Researcher: The target is a SPOR domain-containing protein from Brevundimonas, possibly just one domain of it.

Target sequence: PAREPARTAARAPAGRWAVQVGAFRDEKVANDWLTELNRRFRTQFAAAERNVQTAGDWYRSRFTGLTETGAKSACEALAERRVTCMVIGPD

Starting minibinder, 86 residues: MSKKEELKELKKVFKEIYEEYKKNGKSEEAYQKLWWKKFGKVLSDISKKNPKQLKEAFKLMEKFEDAMDSDDEFEDFLKELDEEIQ

What is the site like?

Modeller: The target offers strand residues Q20 to F24, a loop with R25 and D26, a helix face including D32, W33, E36 and R40, and the stretch from R81 to M86. The binder meets these with its second and third helices. All structures and outcomes here are computed predictions, untested by experiment.

Researcher: Each trial mutates the parent sequence, the best design so far. What does K41E do?

Modeller: Predicted affinity is higher, and the mutation is kept. In helix 2, the lysine has no steady partner, while glutamate grazes target R25 and W58. A negative charge plausibly suits the nearby arginine better. Binder Y21 and E28 also gain polar contacts with target R82.

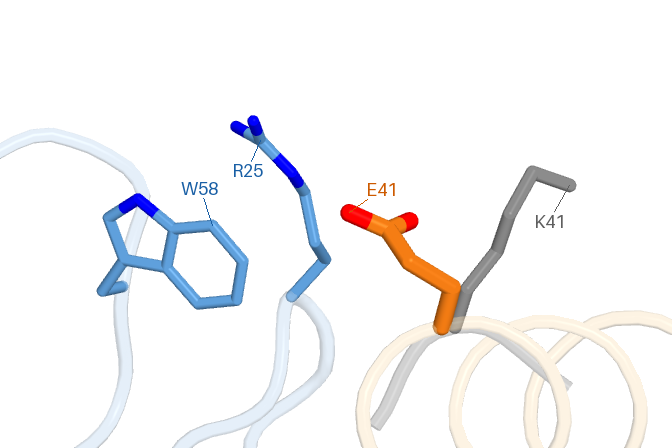
K41E near target R25 and W58, with the old side chain gray, the new one orange and target residues blue. Each close-up shows one of several predicted models, with close polar atoms joined by dashes; the description keeps to bonds found in a majority of the models.

Researcher: And K26I/Q32I?

Modeller: The pair ranks higher and joins the parent sequence. Loop position 26 has no steady contact either way, and position 32 in helix 2 still rests against target T84. Binder W36 extends its contacts to target V21 and M86, though binder E28 and Y31 release target R82. Isoleucine may suit this fairly nonpolar patch, but neither mutation can be credited alone.

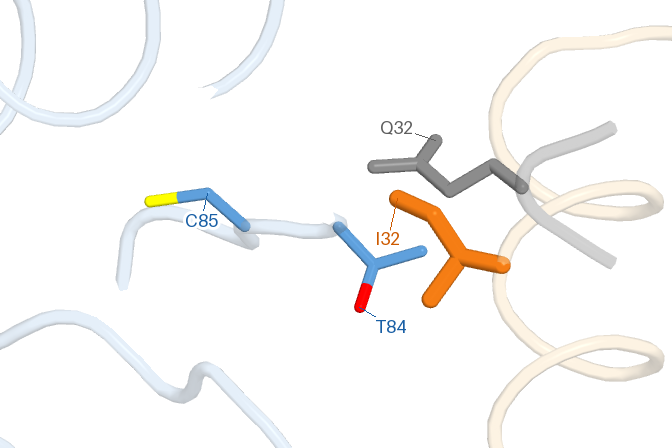
Q32I beside target T84 and C85.

Researcher: What about S44R/E62K/D66N/M68L?

Modeller: It ranks far lower, and the binder cannot be placed reliably. In the parent sequence, S44 hydrogen-bonds to the backbone of target R25 and D26. In helix 3, E62 and D66 form salt bridges with target R40 and R81, and M68 touches target R82. Removing acids opposite arginines and enlarging the serine could both hurt.

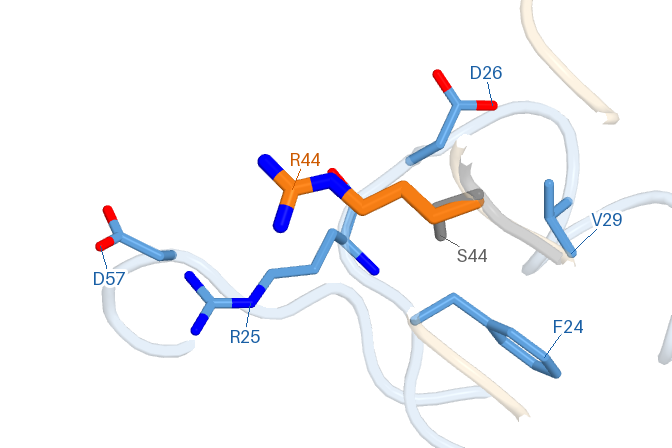
S44R laid onto the parent sequence's pose, near target F24, R25 and D26.

Researcher: How does G40L fare?

Modeller: Computed binding goes down sharply. This helix 2 glycine makes a backbone-to-backbone hydrogen bond with target R25. Leucine trades that for contact with target F24 and W58, while binder Y31 and W35 lose target T84. Having no side chain probably lets the helix sit close.

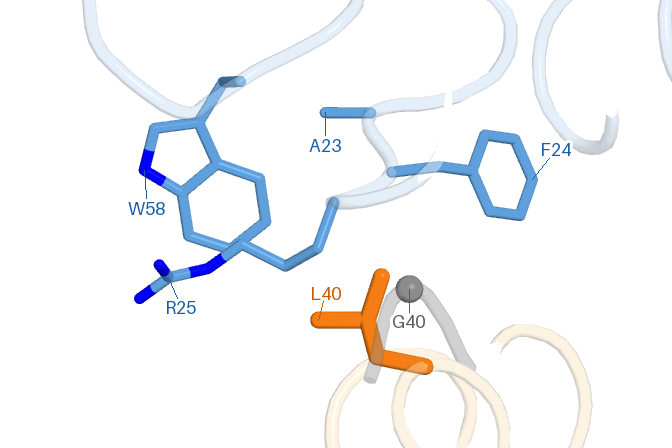
G40L among target A23, F24, R25 and W58.

Researcher: What happens with E28M?

Modeller: Predicted affinity is about the same, so the parent sequence stands. This loop position swaps a glancing contact with target C85 for one with target A79, which suggests that neither side chain contributes much.

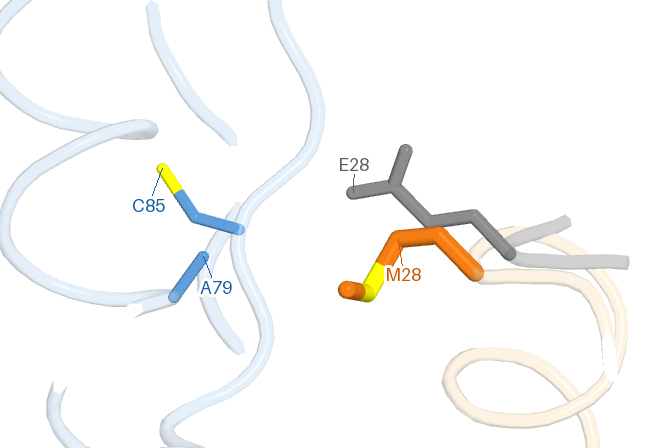
E28M near target A79 and C85.

Researcher: And Y31R?

Modeller: The modelled interaction gets much weaker. The helix 2 tyrosine lies against target T84, whereas arginine finds no lasting partner. Binder W35 also loses target W33, and binder E41 its salt bridge to target R25, so the ring may help seat the whole helix.

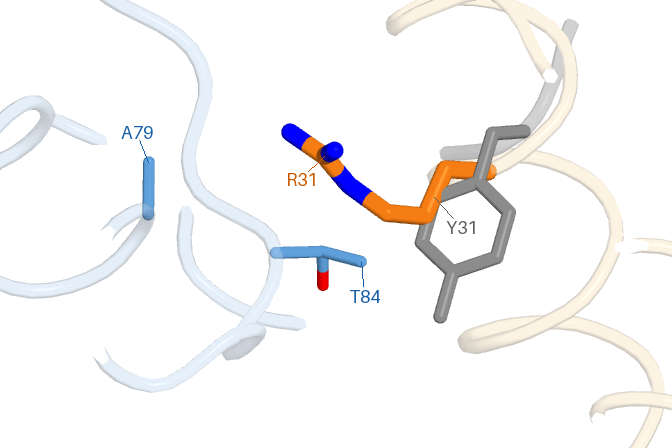
Y31R near target A79 and T84.

Researcher: What comes of F39M/E41K/S47A/E65K?

Modeller: It ranks far lower, with no dependable placement on the target. Binder F39 only skims target F24, but the other mutations remove side chains with polar partners: E41 pairs with target R25, S47 with target D26, and E65 with target R40. Two acids turned into lysines opposite arginines suggest repulsion, although the effects cannot be separated.

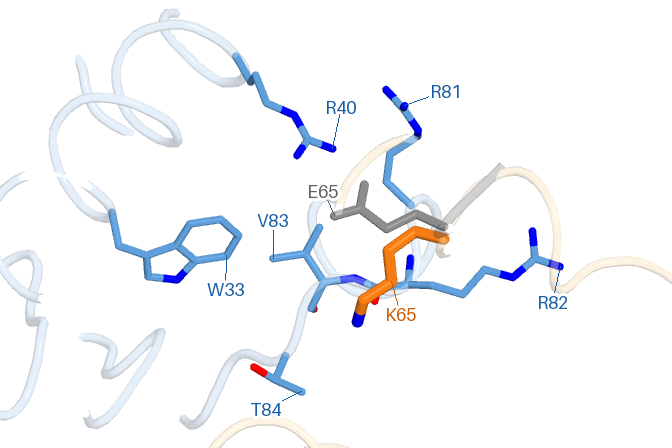
E65K laid onto the parent sequence's pose, near target R40, R81 and R82.

Researcher: What does F58S do?

Modeller: Predicted affinity is much lower. From helix 3, phenylalanine spans D32, W33 and E36 on the target helix, while serine scarcely reaches E36. Nearby binder L54 loses target D32 too. The ring seems to supply a broad packing surface that a small polar group cannot.

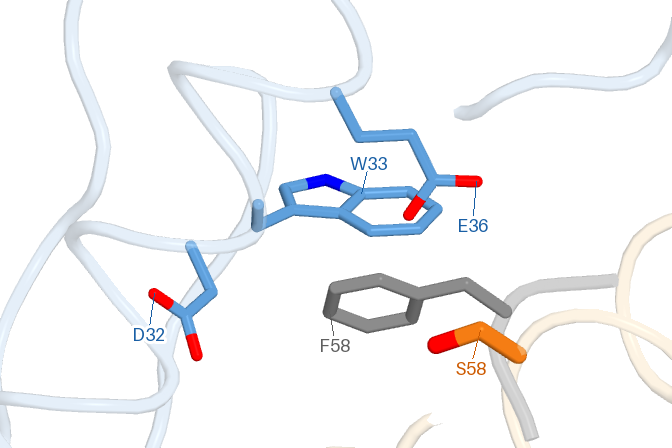
F58S facing target D32, W33 and E36.

Researcher: How about W35Y?

Modeller: Computed binding goes down. Tryptophan in helix 2 bridges target W33 and T84, and tyrosine keeps only T84. The larger ring is probably needed to reach both.

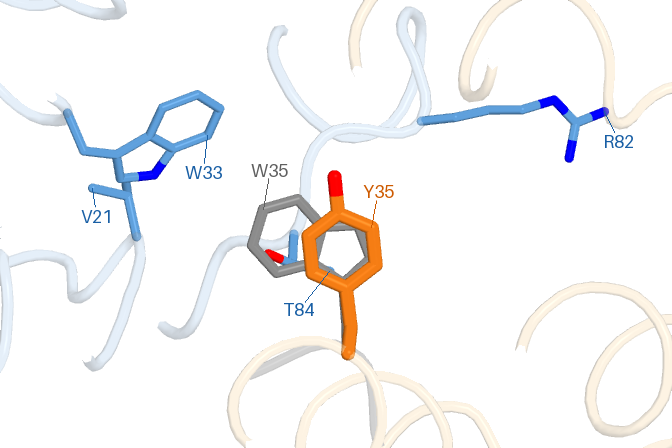
W35Y with target V21, W33, R82 and T84.

Researcher: And E6M/E28S/K33M/F39M?

Modeller: The modelled interaction gets stronger, and all four enter the parent sequence. In helix 2, M33 meets target M86, where lysine had no steady contact. Position 6 in helix 1 stays off the interface, and positions 28 and 39 give up faint contacts. Binder I26 now nestles against target A79, R82 and V83. Added nonpolar packing is a likely explanation, though no single mutation is isolated.

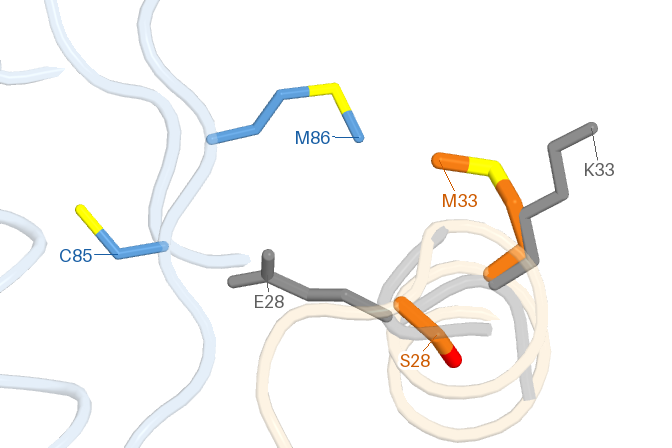
K33M and E28S near target C85 and M86.

Researcher: What is the result of E41V/L54H/F58M/M68Q?

Modeller: It ranks lower. Positions 41 and 68 still touch target W58 and R82, respectively. In helix 3, however, H54 keeps target V29 but loses D32, and M58 keeps target W33 but loses D32 and E36. Thinner coverage of the target helix may be the cost, along with a lost hydrogen bond from binder S47 to target D26.

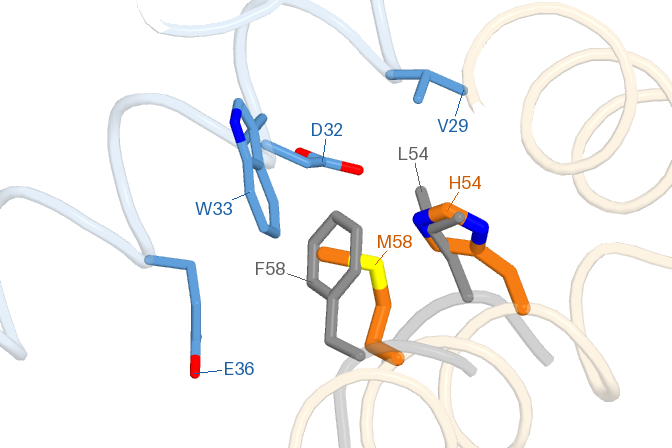
F58M and L54H facing target V29, D32, W33 and E36.

Researcher: What about W36N?

Modeller: Computed binding is essentially unchanged, and W36 stays. This helix 2 tryptophan covers target Q20 to A23, T84 and M86, and hydrogen-bonds to T84. Asparagine touches only target A23, bonding to its backbone, while binder W35 gains target F24. Those gains may compensate, but the contacts do not really explain why so much packing is dispensable.

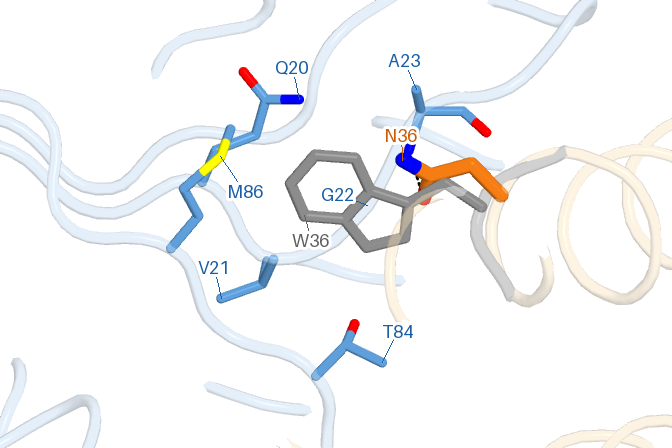
W36N beside target Q20 to A23, T84 and M86.

Researcher: How does I32F do?

Modeller: Predicted affinity is lower. Isoleucine contacts target T84 and M86; phenylalanine keeps T84 but exchanges M86 for C85. Binder I26 also loses target V83, so the bulkier ring may fit this patch less well.

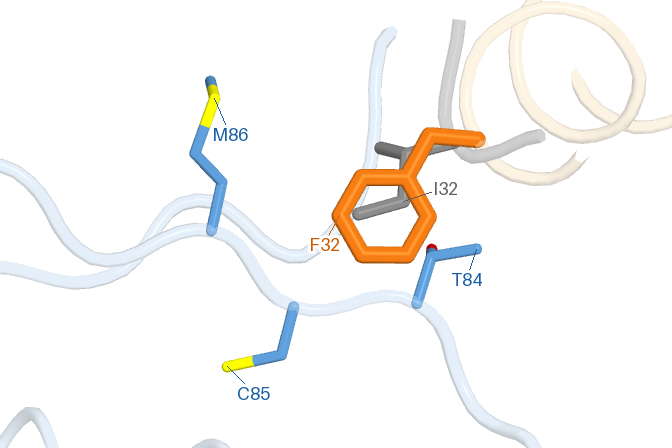
I32F against target T84, C85 and M86.

Researcher: And K37E?

Modeller: It ranks about level and is not kept. Either side chain at this helix 2 position only brushes target W58, with no salt bridge, which may be why reversing the charge matters little.

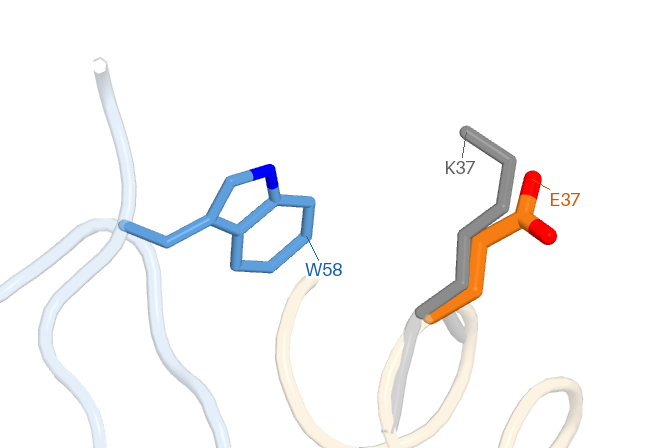
K37E near target W58.

Researcher: What happens with Y21D/W36H/K37R/F58Y?

Modeller: Computed binding goes down a long way. In helix 1, D21 replaces tyrosine's packing against target R82 with a salt bridge. H36 retains only target G22 and A23, and position 37 remains marginal. Y58 hydrogen-bonds to target D32 but loses target W33. The new polar bonds apparently fail to repay the lost packing, though no one mutation can be blamed.

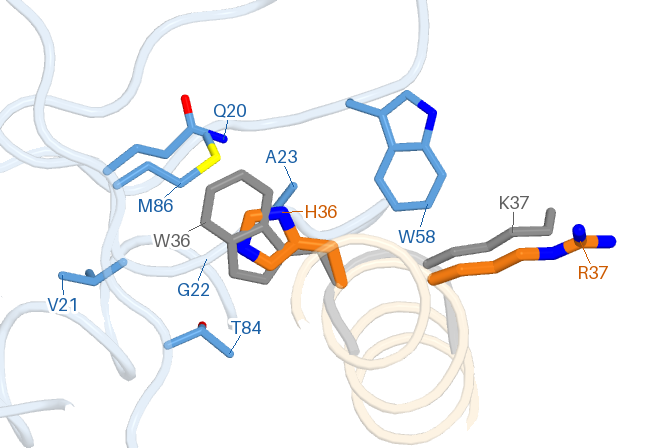
W36H and K37R near target G22, A23, W58 and T84.

Researcher: What does M61G do?

Modeller: The modelled interaction holds roughly steady, and the parent sequence keeps M61. The helix 3 methionine touches target W33 and glycine has no steady partner, so that contact appears to add little.

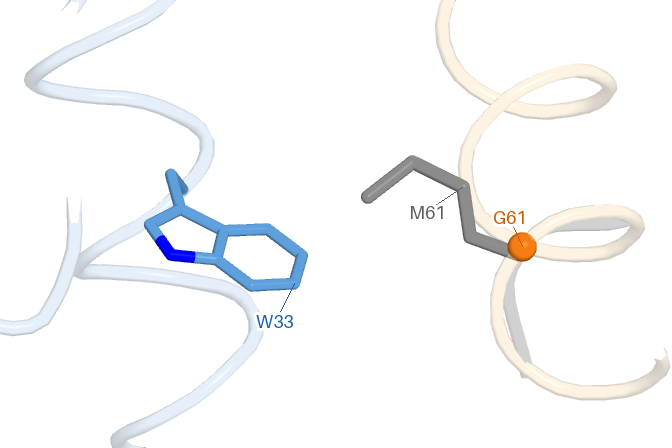
M61G opposite target W33.

Researcher: How about Y21D/F58H?

Modeller: Predicted affinity is far lower. D21 again trades packing for a salt bridge with target R82, and H58 reaches the same target residues as phenylalanine. Elsewhere, binder S44 and S47 lose contacts with target D26. Histidine may be too polar here, or losing tyrosine may be costly; the contacts do not settle which.

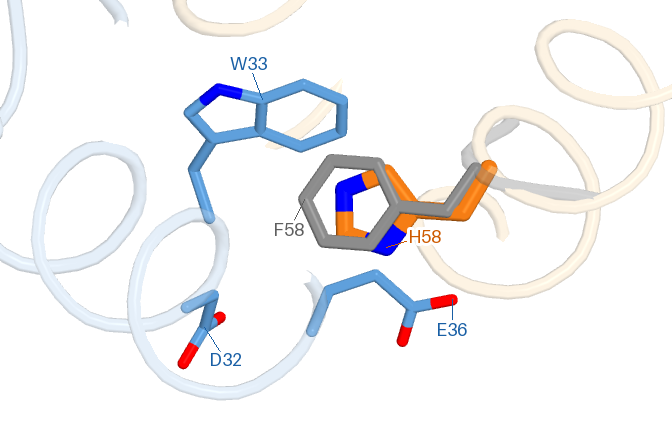
F58H facing target D32, W33 and E36.

Researcher: And G40Y/L43M/S44Q/M68Q?

Modeller: It ranks much lower. Where glycine made only light contact, Y40 meets target G22 and F24 and hydrogen-bonds to target V21 and T84. M43 adds target W33 to F24, and Q68 stays on target R82. But Q44 loses target D26, and binder I26, I32 and W36 each shed a contact. As with G40L, bulk at position 40 may unseat the helix, though here it is not isolated.

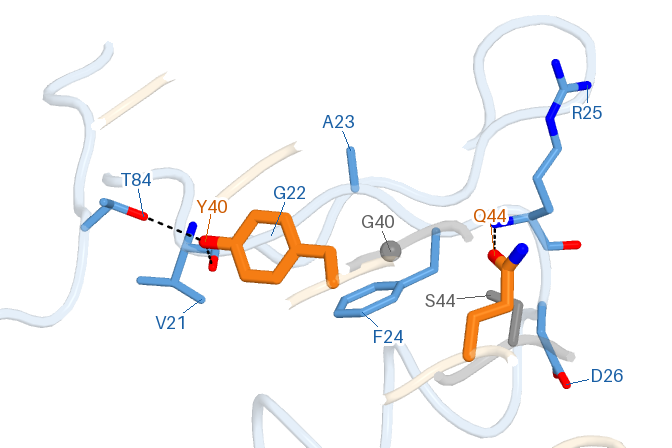
S44Q and G40Y with target V21 to D26 and T84.

Researcher: What comes of E41D/E65S/M68Q/D69N?

Modeller: The modelled interaction gets weaker. D41 loses target W58 and only grazes target R25. S65 keeps a backbone hydrogen bond to target R82 but loses the salt bridge to target R40. Q68 still touches target R82, while loop residue N69 turns a salt bridge with it into a hydrogen bond. Reduced charge pairing is a plausible cause.

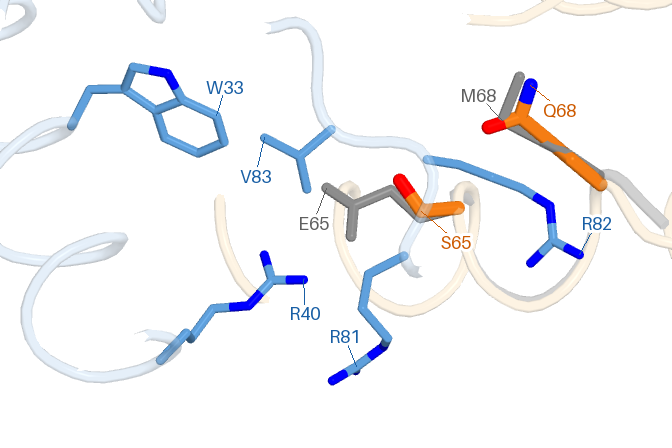
E65S and M68Q near target R40, R81 and R82.

Researcher: Which design is best overall?

Modeller: The one carrying E6M/K26I/E28S/Q32I/K33M/F39M/K41E. It ranks far higher than the start, and its interface is predicted with confidence.

Final sequence: MSKKEMLKELKKVFKEIYEEYKKNGISSEAYIMLWWKKMGEVLSDISKKNPKQLKEAFKLMEKFEDAMDSDDEFEDFLKELDEEIQ

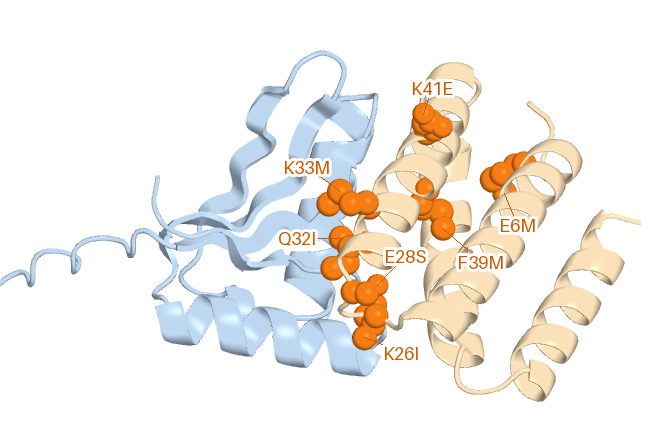
The final complex, with the target pale blue, the binder pale orange and side chains that differ from the start as orange spheres.

Researcher: What does this target want from a binder?

Modeller: The predictions favor nonpolar coverage of the target from A79 to M86, supplied by binder I26, I32 and M33, with isoleucine preferred over phenylalanine at 32. They favor aromatic Y31 and W35 against target T84, and F58 across target D32, W33 and E36, each supported by a single mutation. Beside target F24 to D26, they favor glycine at binder position 40 and glutamate over lysine at 41.

Combined mutations suggest, less firmly, keeping small hydrogen-bonding serines at binder positions 44 and 47, and acids at 62, 65, 66 and 69 opposite target R40, R81 and R82. Binder positions 28, 37 and 61 tolerate the single changes tried, and even the extensively packed W36 can become asparagine.

For higher predicted affinity, avoid bulk at binder position 40, arginine at 31, a smaller ring at 35, a small or polar residue at 58, and positive charges facing the target's arginines.